# Reading a minibinder interface, one mutant at a time

The target is a DUF1797 domain-containing protein from Lactobacillales: MTSSQLVAIIKRLEAMTEATDNEIQVRRFEKEGVEKCTVTYDKSTETFELTETDTQQHYQFDNIDIVAMEIYDLIQ

The starting design is a 93-residue minibinder: DLFDEEDVERAARHLAVALKLFAQNNPGASDAEIKAYQMNAIRSMGRSLGARSSREQKEFVRQFRSIVESRVRGEFGKHYPILEAAIEELLAQ

Predicted structure:
């Protein structure tokens, strides 16, 4: 249940950290076709920024497992 | 009470789940590696909740310990003694 979807989220986030072109990496996360958040990755600080779509609040995470858990909660 | 109780409890529950996944992906991890993982995650959660100074980080860790001991202890199972060691070291730094 939790681990399968969580693993998929982590894999998507890992791909963001592996990008080699200096482009800003952005991923959208949805529940039933409705966007719940977007996540960007800053390679220089090794930090993810999560933007919650409903509130437009920004949250910073420097641990991939922790941001993955936050994403998981938002898309339930 | 620098941090919202609900935010700290959510962080504690997230660590418990993340640790289970970490242990599954790293079945040969030593106690020291598990402790280091937990210390890093706790520091990261403090920063994400707005702890910027050393004092604020220690306050987060104290609140985190209190919430884990009272509400989330069972979620950590056999890793709880290692978590206690991680918390003690974070507070000593």
């Amino acid at each position: 249940m939790t681990s399968s979807q969580l693993v998929a989220i982590i894999k998507r986030l890992e791909a963001m950290t592996e990008a080699t072109d200096n482009e800003i990496q952005v991923r959208r996360f949805e529940k039933e076709g409705v966007e719940k958040c977007t996540v960007t990755y800053d390679k220089s600080t090794e930090t993810f920024e999560l933007t919650e779509t409903d509130t437009q609040q920004h949250y910073q995470f420097d641990n991939i497992d922790i941001v993955a858990m936050e994403i998981y909660d938002l898309i339930q | 009470d620098l941090f919202d109780e609900e935010d700290v409890e959510r962080a504690a529950r997230h660590l418990a789940v993340a640790l289970k996944l970490f242990a599954q992906n790293n079945p040969g991890a030593s106690d020291a590696e598990i402790k280091a993982y937990q210390m890093n995650a706790i520091r990261s959660m403090g920063r994400s909740l707005g702890a910027r100074s050393s004092r604020e980080q220690k306050e987060f860790v104290r609140q985190f310990r209190s919430i884990v001991e009272s509400r989330v202890r069972g979620e950590f199972g056999k890793h709880y003694p290692i978590l206690e060691a991680a918390i003690e070291e974070l507070l000593a730094q």

The binder lays its first two helices against a site of mixed chemistry. Target helices supply nonpolar L6, I66 and M69, along with acidic D65, E70 and D73. Beside them lie a target strand carrying Q60 and F61 and a loop carrying D62 and N63.

None of these binders has been made or assayed, so every structure and binding effect is a computed prediction. Each mutant is built on, and compared with, the best design so far, called the parent.

## L21P

Binder L21, in helix 1, rests against target L6. What happens when it becomes proline?

The mutant scores far below the parent and has no reliable placement on the target. Proline lacks the backbone NH that a helix uses for hydrogen bonding, so it probably distorts helix 1 while removing a nonpolar contact.

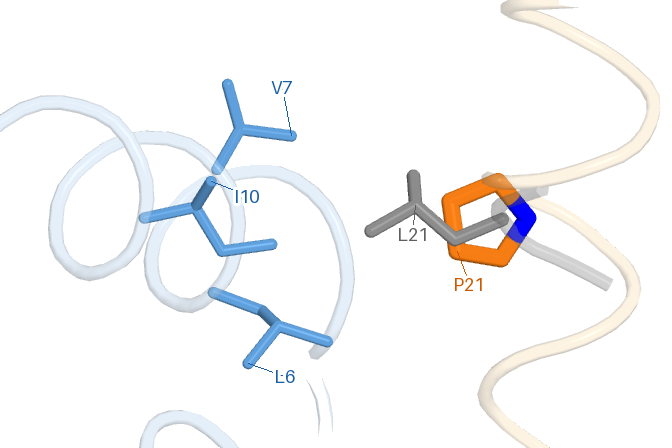
L21P is overlaid on the parent's pose near target L6, V7 and I10, with the old side chain gray, the new one orange and target residues blue. Each close-up shows one of several predicted models, with close polar atoms joined by dashes; the description keeps to bonds found in a majority of the models.

## A41S

In binder helix 2, A41 just grazes target N63. How does serine fare here?

It is expected to hurt binding badly, and the bound arrangement becomes uncertain. So light a contact does not explain the drop, though the added hydroxyl may lack a partner.

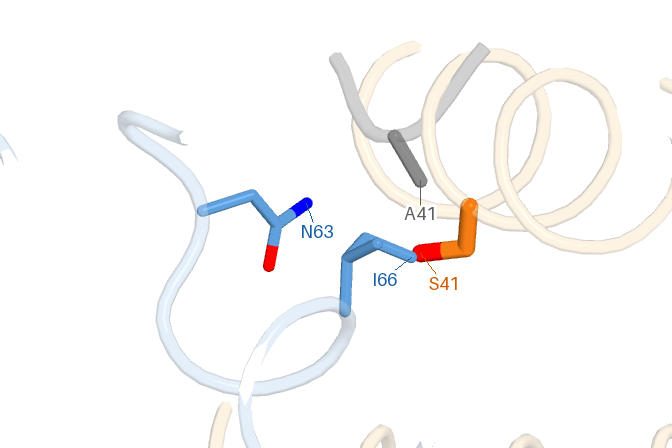
A41S is shown with target N63 and I66.

## H14Y

Binder H14, in helix 1, lies against target M69 and E70 and hydrogen-bonds to D73. Can tyrosine take over?

This is a much poorer predicted binder, with no dependable docking. The larger ring probably cannot reproduce histidine's hydrogen-bond geometry in the same space.

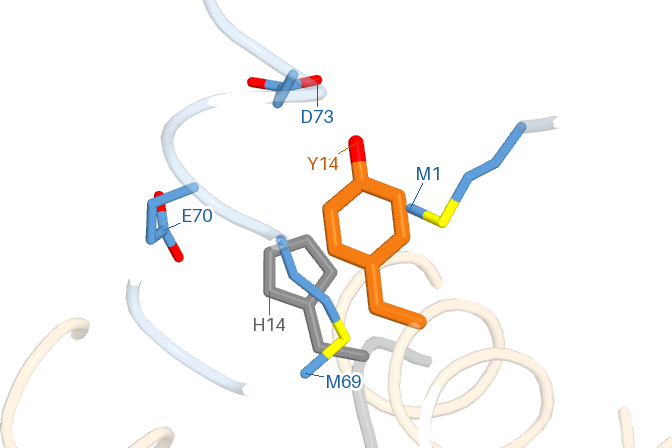
H14Y is shown with target M1, M69, E70 and D73.

## S44K

Binder S44, in helix 2, hydrogen-bonds to target D62. What does a positively charged lysine do beside that acid?

The mutation is predicted to diminish binding sharply, leaving the complex ill defined. Despite the complementary charge, lysine may be too long for a spot that serine already spans.

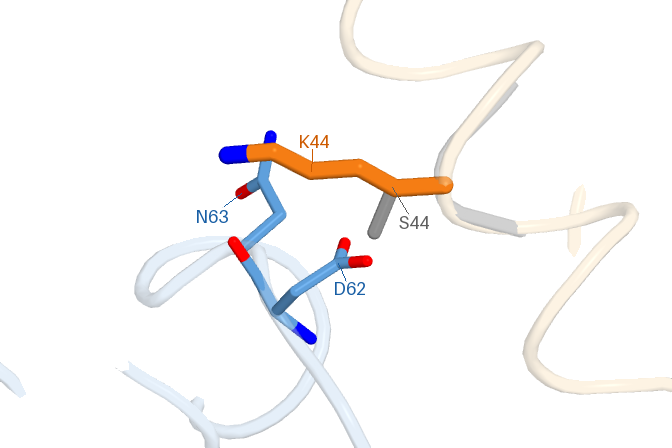
S44K is overlaid on the parent's pose beside target D62 and N63.

## H14R

Binder H14 touches target M69 and two acids, E70 and D73. Does arginine suit those neighbors?

It scores far below the parent, and no trustworthy pose emerges. As with tyrosine, the likely problem is losing a compact ring that packs and hydrogen-bonds at once.

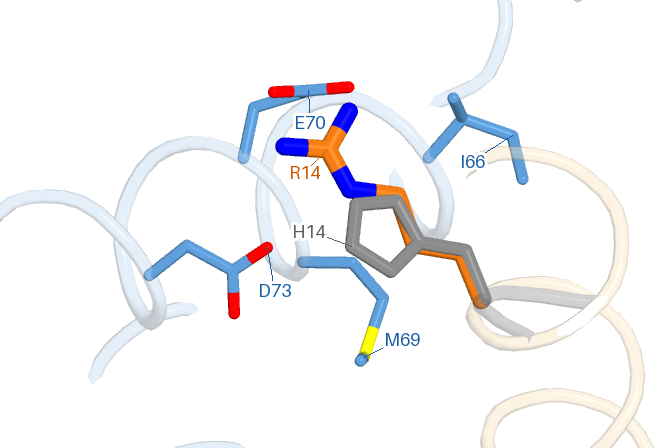
H14R is overlaid on the parent's pose near target I66, M69, E70 and D73.

## S48N

From binder helix 2, S48 hydrogen-bonds to the backbone of target Q60 and leans on F61. What if asparagine supplies the polar group?

Predicted binding falls steeply, and the binder's position is unresolved. A strand backbone has little freedom to adjust, so the bond may require a hydroxyl at serine's short reach.

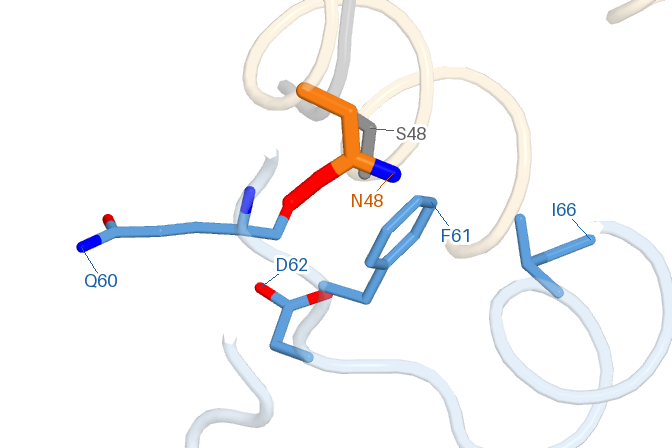
S48N is shown with target Q60, F61, D62 and I66.

## S44R

Arginine now replaces binder S44, the hydrogen-bond partner of target D62. How does its guanidinium group compare?

The mutant is a far poorer predicted binder than the parent and cannot be placed with confidence. Together with lysine, this suggests that a long cationic side chain fits badly against this loop.

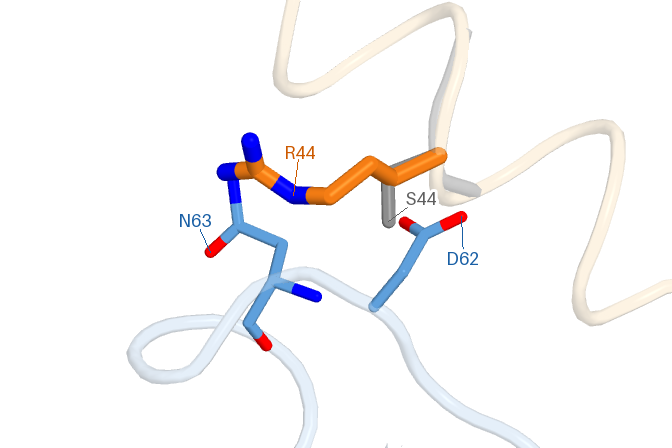
S44R is overlaid on the parent's pose beside target D62 and N63.

## V17L

Binder V17, in helix 1, makes a nonpolar contact with target M69. What does leucine's extra carbon change?

It is expected to hurt greatly, with no well-supported binding mode remaining. The space beside target M69 may be too tight for a longer, differently branched side chain.

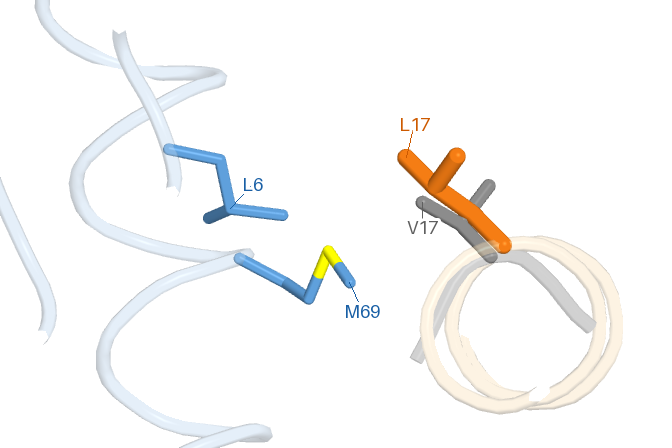
V17L is shown with target L6 and M69.

## R47D

Binder R47, in helix 2, forms a salt bridge with target D62. What follows if it becomes aspartate?

The mutant scores well below the parent, and its docking is unreliable. Reversing the charge presumably turns attraction to target D62 into repulsion.

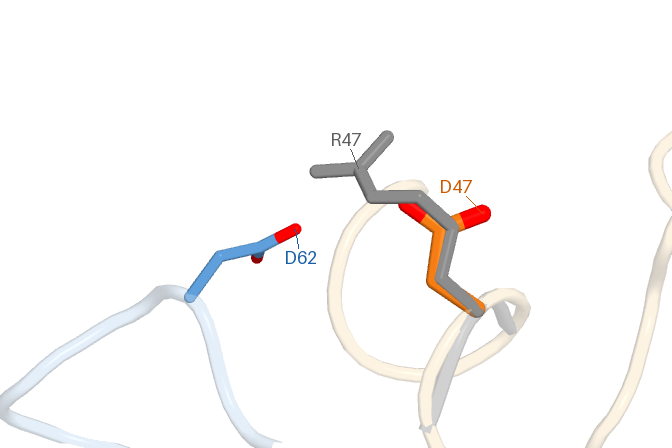
R47D is overlaid on the parent's pose beside target D62.

## H14S

Serine is a smaller polar option for binder H14, which meets target M69, E70 and D73. How does the interface respond?

Binding is predicted to diminish severely, with no settled pose. Larger and smaller replacements both fare badly, which points to histidine's particular combination of shape and hydrogen bonding. The starting design is still the parent.

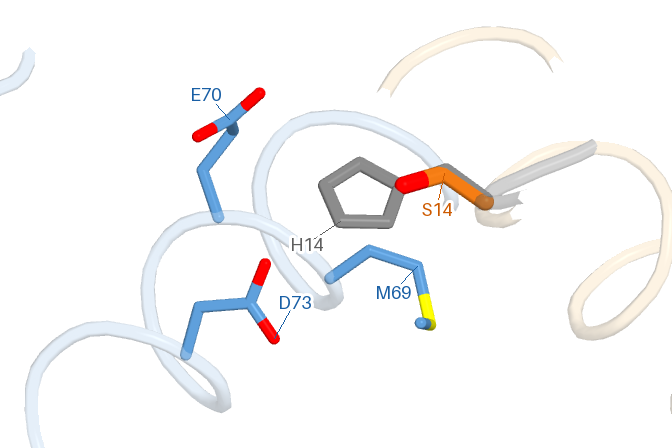
H14S is overlaid on the parent's pose near target M69, E70 and D73.

## N25Q

Binder N25, in helix 1, has no consistent contact with the target. Does lengthening it to glutamine matter?

The mutation is predicted to boost binding greatly, and this mutant becomes the parent. Binder Q25 only brushes target V7, too little to explain the gain. Glutamine favors helices more than asparagine does, so it may steady helix 1.

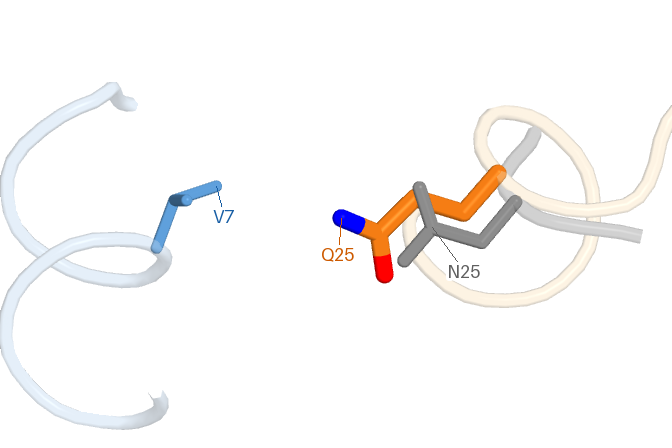
N25Q is shown with target V7.

## S48T

Binder S48 bonds to the target's Q60 backbone and sits against F61. What does threonine do in its place?

It scores above the parent and is carried forward. Both contacts persist. Unlike asparagine, threonine keeps a hydroxyl at the same reach, and its methyl group may help orient it, although the contacts show no clear cause for the gain.

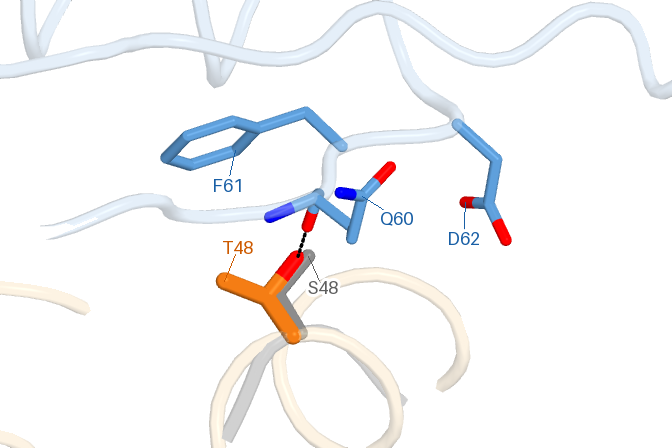
S48T is shown with target Q60, F61 and D62.

## A18L + L19T + N40E + T48S

In binder helix 1, A18 lightly touches target D65 and M69, while L19 has no regular target partner. In helix 2, N40 skims target N63, and T48 engages target Q60 and F61. What comes of changing all four, including returning position 48 to serine?

The result is a better predicted binder and the new parent. Binder L18 nestles against target D65, I66 and M69, and S48 keeps the strand contacts. Binder T19 and E40 make no lasting target contact, and Y37 loses its packing against target D65 while remaining hydrogen-bonded to it. Leucine filling spare room is a plausible explanation, but no single mutation can take the credit.

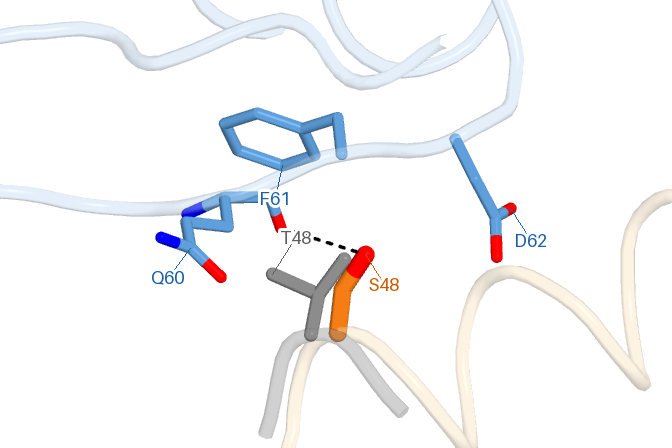
T48S is shown with target Q60, F61 and D62.

## R10Y + V17Y + L18T + A41L

Binder R10, in helix 1, forms a salt bridge with target E70. Binder V17 meets target M69, binder L18 covers target D65, I66 and M69, and binder A41 grazes target N63 and I66. How do two tyrosines, a threonine and a leucine serve instead?

Together they are expected to hurt a great deal, so the parent stays. No credible pose remains to inspect. The missing salt bridge, reduced packing at binder position 18 and crowding at 17 or 41 could each contribute.

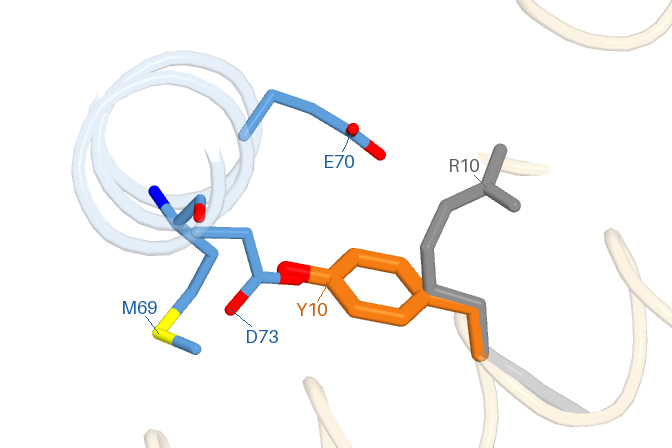
R10Y is overlaid on the parent's pose near target M69, E70 and D73.

## V17M + A41V + S44Q + S48F

Binder V17 contacts target M69, and binder A41 lightly meets target N63 and I66. Of the binder's serines, S44 engages target D62 and N63, and S48 target Q60 and F61. What happens when all four side chains grow?

The mutant scores far below the parent and is set aside. New contacts do appear: binder M17 adds target Y72, F48 lies against target Y59 and F61, and R10 gains a salt bridge with target D73. Binder Q44 meets target N63 and I66, and V41 brushes the latter.

However, both serine hydrogen bonds vanish, binder H14 loses its packing against target E70, and binder L18 and M45 lose theirs against target I66. The combined bulk probably disturbs the close fit.

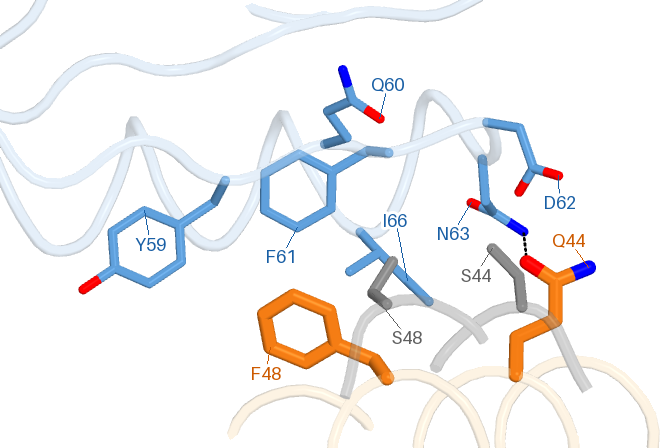
S48F and S44Q are shown with target Y59, Q60, F61, D62, N63 and I66.

## M45Q

Binder M45, in helix 2, rests on target I66. What is the effect of glutamine, similar in length but polar?

Predicted binding is essentially unchanged, and the parent is kept. Binder Q45 still contacts target I66, suggesting that reach matters more here than a fully nonpolar side chain.

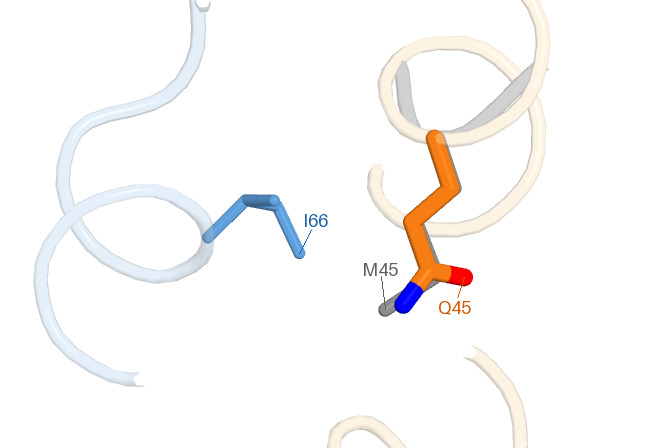
M45Q is shown with target I66.

## The resulting design

The best design overall comes from the A18L + L19T + N40E + T48S mutant. It differs from the start by A18L + L19T + N25Q + N40E and is a far better predicted binder, with a confidently modelled interface.

Its sequence is: DLFDEEDVERAARHLAVLTKLFAQQNPGASDAEIKAYQMEAIRSMGRSLGARSSREQKEFVRQFRSIVESRVRGEFGKHYPILEAAIEELLAQ

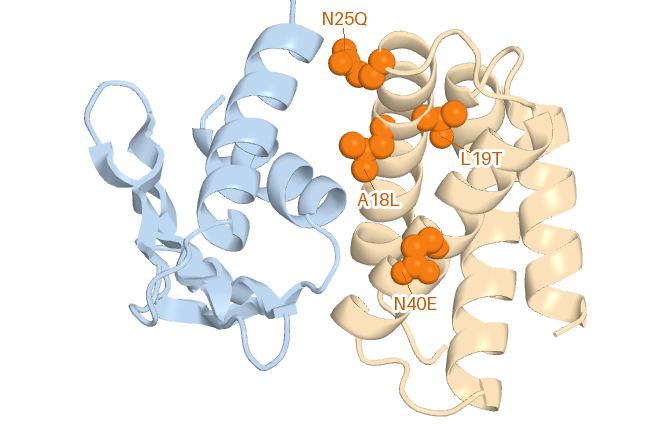
The whole final complex shows the target in pale blue and the binder in pale orange, with side chains that differ from the start as orange spheres.

## What this target wants from a binder

On binder helix 1, the predictions favor nonpolar side chains of matched size: V17 against target M69, L21 against target L6 and V7, and L18, supported only as part of a group, against target D65, I66 and M69. They also favor histidine at binder position 14, bonded to target D73, and glutamine over asparagine at 25. Binder R10 pairs with target E70.

On binder helix 2, they favor short hydroxyl side chains: serine at 44 for target D62, and serine or threonine at 48 for the target's Q60 backbone. Binder R47 supplies a positive charge for target D62, and Y37 bonds to target D65. Alanine is preferred at binder position 41, while 45 accepts methionine or glutamine.

The predictions argue against proline at binder position 21, an acid at 47, replacing H14, and extra bulk at 17, 44 or, beyond threonine, 48. Although the site is acidic, adding a long cationic side chain at binder position 14 or 44 is expected to hurt binding, so shape appears to come before charge there.